# Tuning a Minibinder Against an N-Acetyltransferase Domain

The target was an N-acetyltransferase domain-containing protein.

Target sequence: MNDLRIEWARTDAQLADWRAVHNTIIPTAVLSPDEVRERAGRNRLDVAYLGDVVVGCSTVRPPDEETAAATVIARTLPGFRGRGVGTALYERGLAHARTLSEEGVETVVQASNEDGLRFALARGFVEVERYLLPGDTVPFVALRLAGDEQI

Starting minibinder sequence: MSLEDLDVKAYPANQPHALRIVIRYRGERYRVYYKYKGLPEQRARLGDLDVVMTFDEATRIITIEVAGYRVEFPLDDVRRGLNRARITPL

Modelled complex:
């Protein structure tokens, strides 16, 4: 039986679990508890569990005046990859993103994340931007899937 | 230089502690990423524009100096999707 559970992170405990996964995967840009709470106020944050073990986290950012598409980002702890966690988080995020915008969906991956890039490209996403944040050595790749290209 | 030729908006980036700054000036649109944690000042050249971006941790004000103006945003407004800029000449 599949033991994977994905929850909307709303309680302090769920937000702490989300934060733990985020800070493990992105140790160069850690978030405080207050910063995660602020992020949860403007974005949908989901957290994934296998049994009682937290294994993944995701973000859905709504559209804004600059970007008409909603953005979905899913992350899985290294020790739990290859089990469908990232796919499940991503597809849950895509379903939510479609309720927020008819203009399509974006995702963002680091250029070094070959699996994430392959995942997005296989689903019809196309690169629309590549950018390097100040002080970083690995660029981010933004990819877009138009609303009618989901197949 | 007229204020009517300049529009500056700030949005949260997807990454922590970063903003996407969108500058529209004389019909041109520019985009630059600013990381407001760990860097006291960031400069960029966008076409013919020099842009200086800073963050005051005490007041929590993001300042964008561009095209002869100082454009100030409270960071907390930007995080809520609000662009309530205070604009003054340099």
């Amino acid at each position: 039986m599949n033991d994977l559970r994905i929850e909307w992170a709303r309680t302090d405990a769920q937000l702490a679990d989300w934060r733990a996964v985020h800070n493990t995967i992105i140790p160069t840009a850690v978030l405080s508890p207050d910063e995660v709470r602020e992020r949860a106020g403007r974005n949908r944050l989901d957290v994934a569990y296998l049994g009682d073990v937290v294994v993944g986290c995701s973000t859905v950012r709504p559209p804004d005046e600059e970007t008409a598409a909603a953005t979905v980002i899913a992350r899985t702890l290294p020790g739990f990859r290859g089990r469908g966690v990232g796919t499940a988080l991503y597809e849950r995020g895509l379903a939510h993103a479609r309720t927020l915008s008819e203009e399509g969906v974006e995702t963002v991956v680091q250029a070094s994340n070959e699996d994430g890039l392959r995942f997005a490209l296989a689903r019809g996403f196309v690169e629309v931007e590549r950018y390097l944040l100040p002080g970083d050595t690995v660029p981010f790749v933004a990819l877009r899937l138009a609303g009618d290209e989901q197949i | 230089m007229s204020l009517e030729d300049l529009d500056v908006k700030a949005y949260p980036a997807n990454q922590p502690h970063a903003l996407r700054i969108v500058i529209r000036y004389r019909g041109e649109r520019y985009r630059v990423y600013y990381k407001y944690k760990g860097l006291p000042e960031q400069r960029a050249r966008l076409g013919d524009l020099d842009v200086v971006m800073t963050f005051d941790e005490a007041t929590r004000i993001i300042t964008i100096e561009v095209a002869g103006y100082r454009v100030e945003f409270p960071l907390d407004d930007v995080r809520r999707g609000l662009n309530r800029a205070r604009i003054t000449p340099l």

All structures and binding outcomes described here were computed predictions, not measurements.

## Trial 1: Tyr11 to His

Replacing the binder's Tyr11 with His lowered predicted affinity. From strand 1, the tyrosine had rested against the target's acidic Asp64, Glu65 and Glu66, hydrogen bonding to Glu65. Histidine still met Glu65 and Glu66 but lost the hydrogen bond and the Asp64 contact, probably because its reach was shorter. The starting sequence remained the working design.

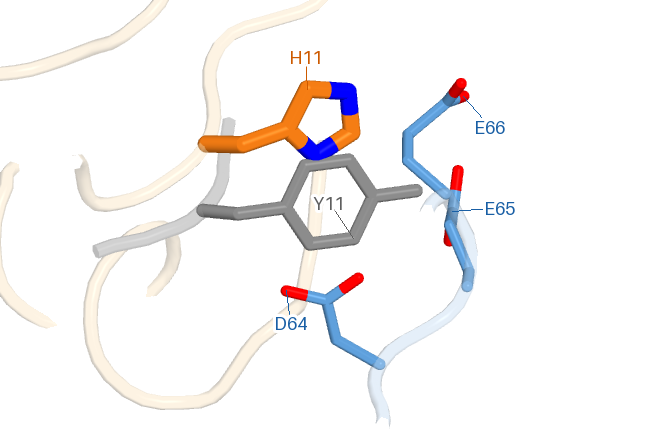
Tyr11 to His, with the old side chain in gray, the new one in orange, and target Asp64, Glu65 and Glu66 in blue. These views use one predicted model apiece and draw its polar contacts as dashes; the text follows the consensus of the predictions, so the two can differ.

## Trial 2: Gln15 to Lys

Predicted affinity fell sharply when binder loop residue Gln15 became Lys. Glutamine had lain against the target's Tyr131, Leu133 and Phe140 while hydrogen bonding to Tyr131. The variant gave no reliable bound structure and was discarded. A charged group may have been costly to bury among those largely hydrophobic neighbors.

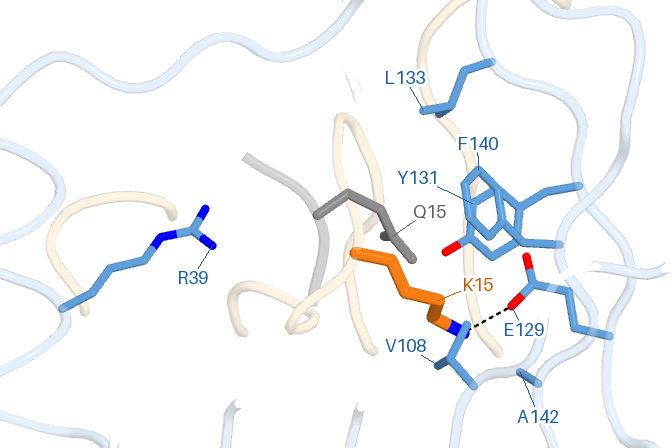
Gln15 to Lys, shown with target residues including Tyr131, Leu133 and Phe140.

## Trial 3: Lys35 to Gly

Changing Lys35 to Gly in binder strand 3 caused a large fall in predicted affinity. Lysine had run alongside the target's Leu133 and Pro134, forming a hydrogen bond to the Pro134 backbone and a salt bridge with Asp136. The variant could not be placed with confidence. Glycine, lacking a side chain, presumably forfeited these interactions and may also have loosened the strand. Lys35 was retained.

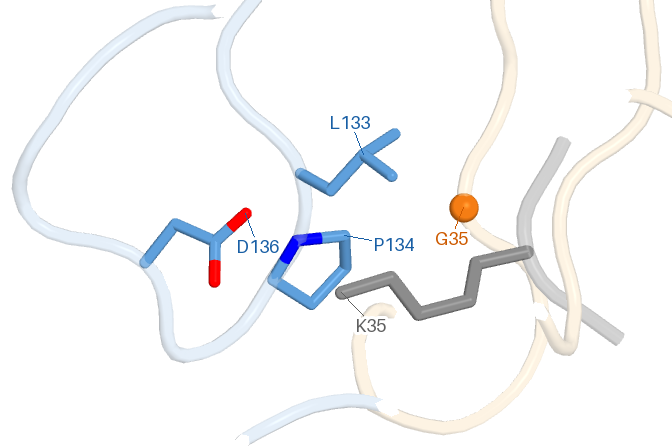
Lys35 to Gly beside target Leu133, Pro134 and Asp136.

## Trial 4: Gln15 to Glu and Arg79 to Glu

Together, Gln15 to Glu and Arg79 to Glu sent predicted affinity steeply down. The binder's Gln15 had hydrogen bonded to target Tyr131, while Arg79, in binder helix 1, had formed a salt bridge with target Glu38. No dependable complex emerged. A buried charge at position 15 or repulsion between position 79 and Glu38 could have been responsible, and neither replacement was kept.

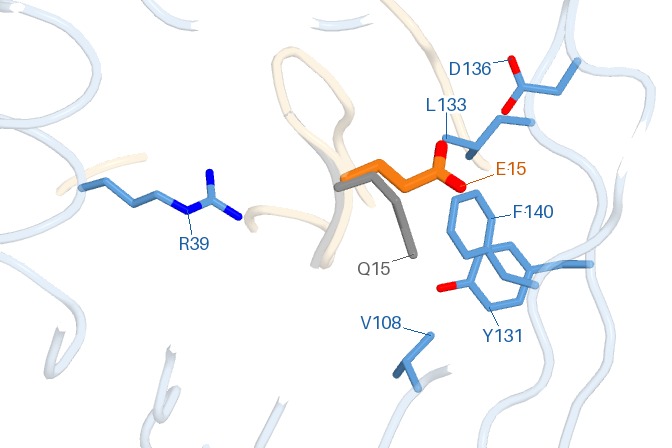
Gln15 to Glu, with the variant overlaid on the earlier design's pose near target Tyr131, Leu133 and Phe140.

## Trial 5: Val32 to Ile and Arg79 to Glu

Pairing Val32 to Ile with Arg79 to Glu made predicted affinity fall greatly. Val32, in binder strand 3, had no consistent target contact, whereas Arg79 had paired with target Glu38. The variant's binding arrangement was uncertain. Because this trial and the previous one shared Glu79, charge repulsion was a reasonable suspect, although an effect of isoleucine on the fold could not be excluded. The working design was unchanged.

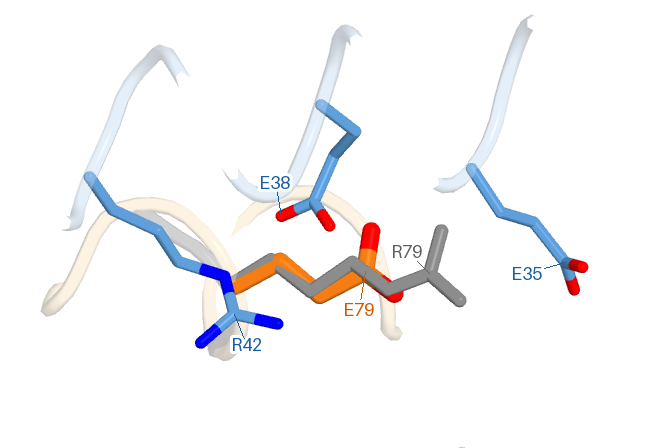
Arg79 to Glu, with the variant overlaid on the earlier design's pose near target Glu35, Glu38 and Arg42.

## Trial 6: Arg31 to Lys

With Arg31 changed to Lys in binder strand 3, predicted affinity rose. Arginine had both pressed against target Glu129 and formed a salt bridge with it, while lysine kept only the salt bridge. The slimmer side chain still complemented the acidic partner, but the contacts did not explain the gain. This variant became the working design.

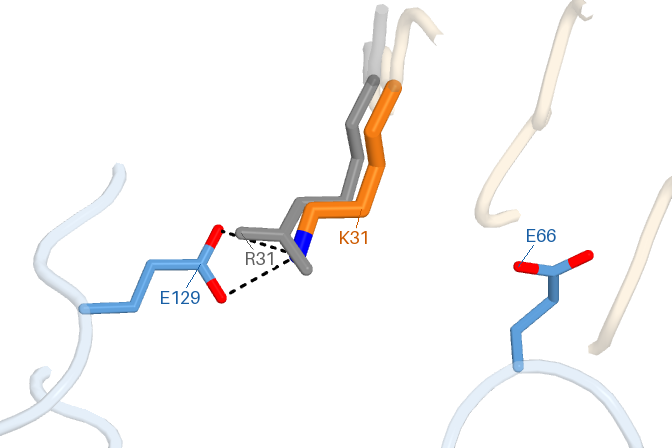
Arg31 to Lys, shown with target Glu66 and Glu129.

## Trial 7: Tyr33 to Gln

The replacement of Tyr33 with Gln, also in binder strand 3, reduced predicted affinity. Tyrosine had hydrogen bonded to target Glu129 and leaned on Tyr131 and Leu133; glutamine reached only Tyr131. Elsewhere, binder Ala18 lost contact with target Leu133, and binder Arg20 gained a hydrogen bond to target Thr67. The smaller amide apparently could not serve the acidic and hydrophobic partners at once, and Tyr33 stayed.

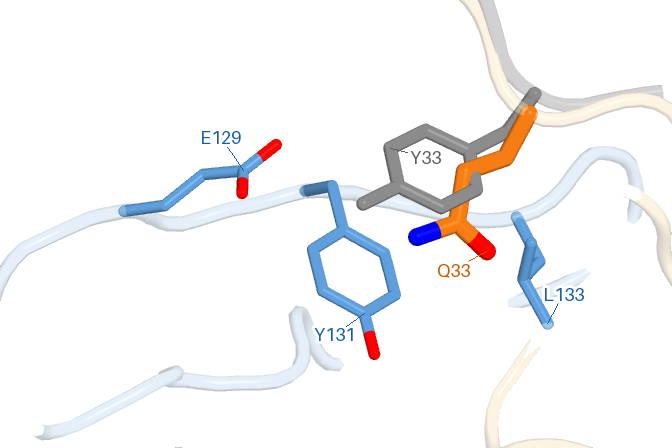
Tyr33 to Gln beside target Glu129, Tyr131 and Leu133.

## Trial 8: Asn14 to Pro

Converting binder loop residue Asn14 to Pro raised predicted affinity. Asparagine had hydrogen bonded to target Arg61 and touched Ile73 and Val108. Proline gave up that bond and the Ile73 contact, sitting against Arg61 and Val108 while preserving a backbone hydrogen bond with target Arg39.

Binder Pro12 also gained a backbone hydrogen bond with target Arg61, and binder Arg20 a hydrogen bond to target Thr67, although binder Arg79 now lay near the like-charged target Arg42. Because proline restricts backbone rotation, it may have held the loop in a shape suited to the site. Pro14 joined Lys31 in the working design.

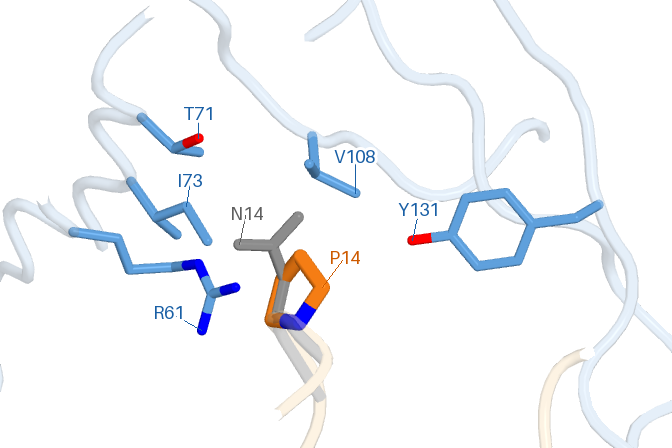
Asn14 to Pro, shown with target residues including Arg61, Ile73 and Val108.

## Trial 9: Gln15 to Leu

When the binder's Gln15 became Leu, predicted affinity dropped steeply. Leucine still contacted target Tyr131, Leu133 and Phe140 but could not hydrogen bond to Tyr131. Nearby, binder Pro14 lost its backbone bond with target Arg39, and binder Pro16 and Ala18 parted from target Leu31 and Leu133, respectively. A new hydrogen bond from binder Tyr11 to target Glu66 did not compensate. Glutamine's neutral, polar tip appeared to help position the whole loop, and it was retained.

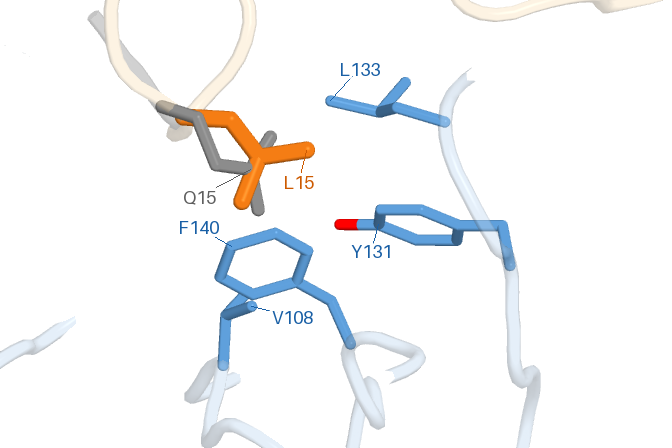
Gln15 to Leu among target Val108, Tyr131, Leu133 and Phe140.

## Trial 10: Lys31 to Thr

Exchanging the binder's Lys31 for Thr left predicted affinity essentially level. The salt bridge with target Glu129 gave way to a glancing contact, while binder Tyr11 gained a hydrogen bond to target Glu66. Either the bridge contributed little or the new bond offset its loss. The working design kept Lys31.

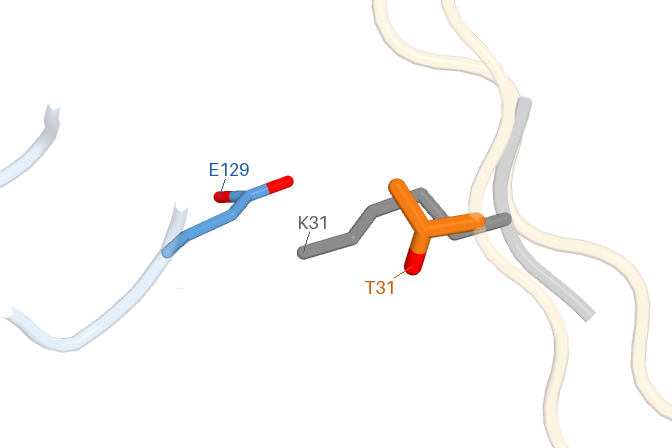
Lys31 to Thr next to target Glu129.

## Trial 11: Tyr33 to Glu and Lys35 to Ile

The combination of Tyr33 to Glu and Lys35 to Ile brought a large fall in predicted affinity. Between them, the original binder residues had engaged target Glu129, Tyr131, Leu133, Pro134 and Asp136. No trustworthy complex was obtained, but Glu33 might have repelled Glu129, and isoleucine could not reproduce lysine's polar bonds to Pro134 and Asp136. The two effects could not be separated, and both replacements were dropped.

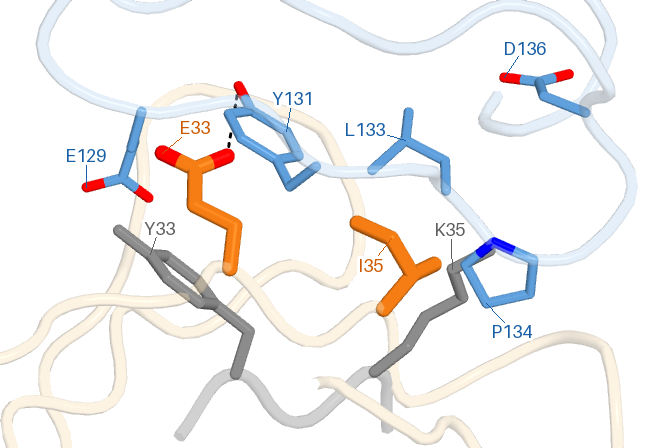
Tyr33 to Glu and Lys35 to Ile, shown with target Glu129, Tyr131, Leu133, Pro134 and Asp136.

## Trial 12: Arg24 to Ala

Shortening Arg24 to Ala in binder strand 2 made no appreciable difference to predicted affinity. Arginine had formed a salt bridge with target Glu66, whereas alanine had no lasting target contact. Binder Arg20 now touched Glu66, and binder Lys35 settled against target Pro134. These adjustments may have covered the loss, or the bridge may have been dispensable. Arg24 remained in the working design.

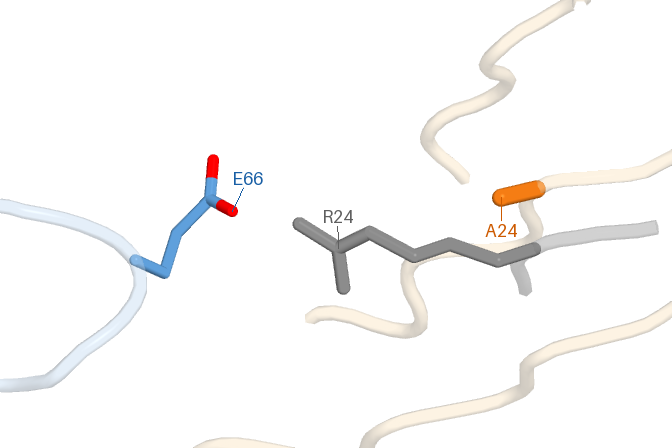
Arg24 to Ala next to target Glu66.

## Trial 13: Pro74 to Asp and Arg79 to Leu

After Pro74 to Asp and Arg79 to Leu were made together, predicted affinity rose. Position 74, in binder strand 7, had no consistent target contact before or after. Leu79 stayed against target Glu38, giving up arginine's salt bridge but also removing a positive charge from beside target Arg42. Relief of that repulsion could have helped, as could removing a proline from a strand. Neither was tested alone, and both entered the working design.

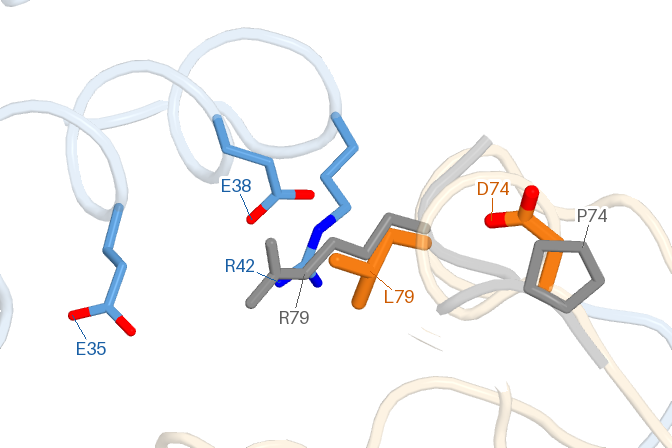
Arg79 to Leu and Pro74 to Asp, shown with target Glu35, Glu38 and Arg42.

## Trial 14: Lys31 to Tyr and Tyr33 to Glu

Combining Lys31 to Tyr with Tyr33 to Glu cut predicted affinity severely. Both original binder residues had bonded to target Glu129, and Tyr33 had also covered target Tyr131 and Leu133. The variant had no reliable placement and was set aside. As in trial 11, an acid facing Glu129 in place of an aromatic ring was a plausible cause, though the accompanying replacement may have contributed.

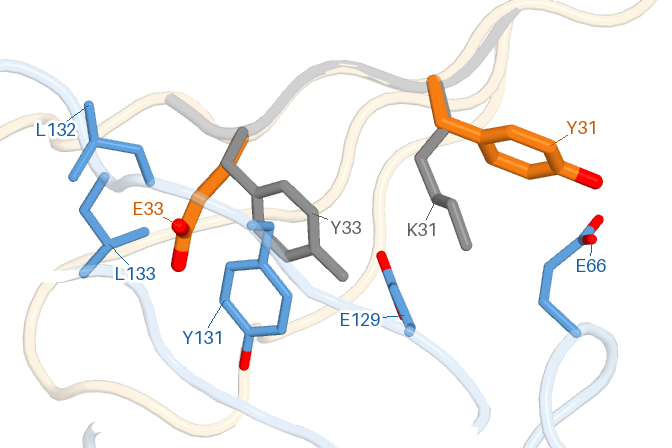
Tyr33 to Glu and Lys31 to Tyr, with the variant overlaid on the earlier design's pose near target Glu66, Glu129, Tyr131 and Leu133.

## Trial 15: Tyr33 to Gln

Tyr33 to Gln, repeated on the updated working design, produced a sharp fall in predicted affinity. Glutamine touched target Tyr131 and Leu133 but lost tyrosine's hydrogen bond and contact with Glu129. Binder Pro16 and Ala18 separated from target Leu31 and Leu133, and binder Lys35 lost its hydrogen bond to the backbone of target Pro134. These wider losses suggested that tyrosine helped seat the surrounding interface. The replacement was not kept.

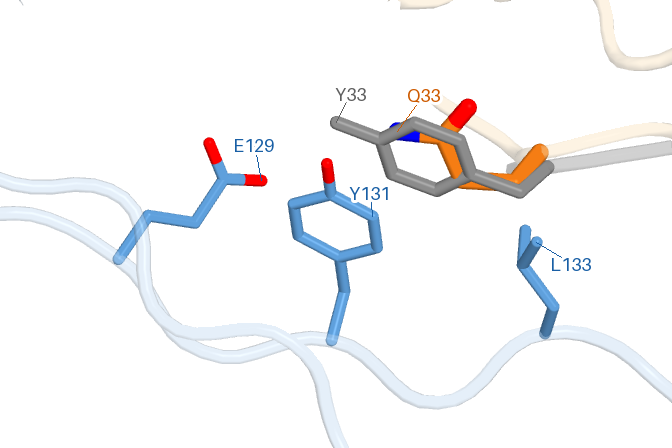
Tyr33 to Gln, shown with target Glu129, Tyr131 and Leu133.

## The final design

The best design came from trial 13 and carried Asn14 to Pro, Arg31 to Lys, Pro74 to Asp and Arg79 to Leu. Its predicted affinity was far above that of the starting sequence, and its interface was modelled with confidence.

Final sequence: MSLEDLDVKAYPAPQPHALRIVIRYRGERYKVYYKYKGLPEQRARLGDLDVVMTFDEATRIITIEVAGYRVEFDLDDVLRGLNRARITPL

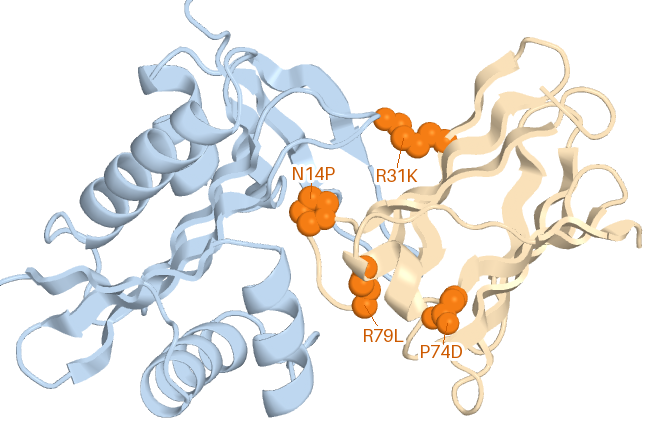
The final complex, with the target in pale blue, the binder in pale orange, and side chains that differ from the start as orange spheres.

## What this target wants from a binder

The predictions favored an interface built on binder Gln15, Tyr33 and Lys35, which met the target between Glu129 and Phe140. Each combined nonpolar contact with a polar bond: a neutral amide to Tyr131, an aromatic hydroxyl to Glu129, and a long basic side chain to Pro134 and Asp136. They also favored proline at binder position 14, against target Arg61 and Val108, and tyrosine over histidine at position 11, along the target's acidic loop.

Other salt bridges appeared less important. At binder position 31, lysine was preferred to arginine and threonine did about as well as lysine, while position 24 tolerated alanine. Leucine at 79 was favored in combination with aspartate at 74.

The predictions argued against lysine or leucine at binder position 15, glutamine at 33 and glycine at 35. Glutamate at 15, 33 or 79 and isoleucine at 35 also looked best avoided, although each appeared only in paired replacements.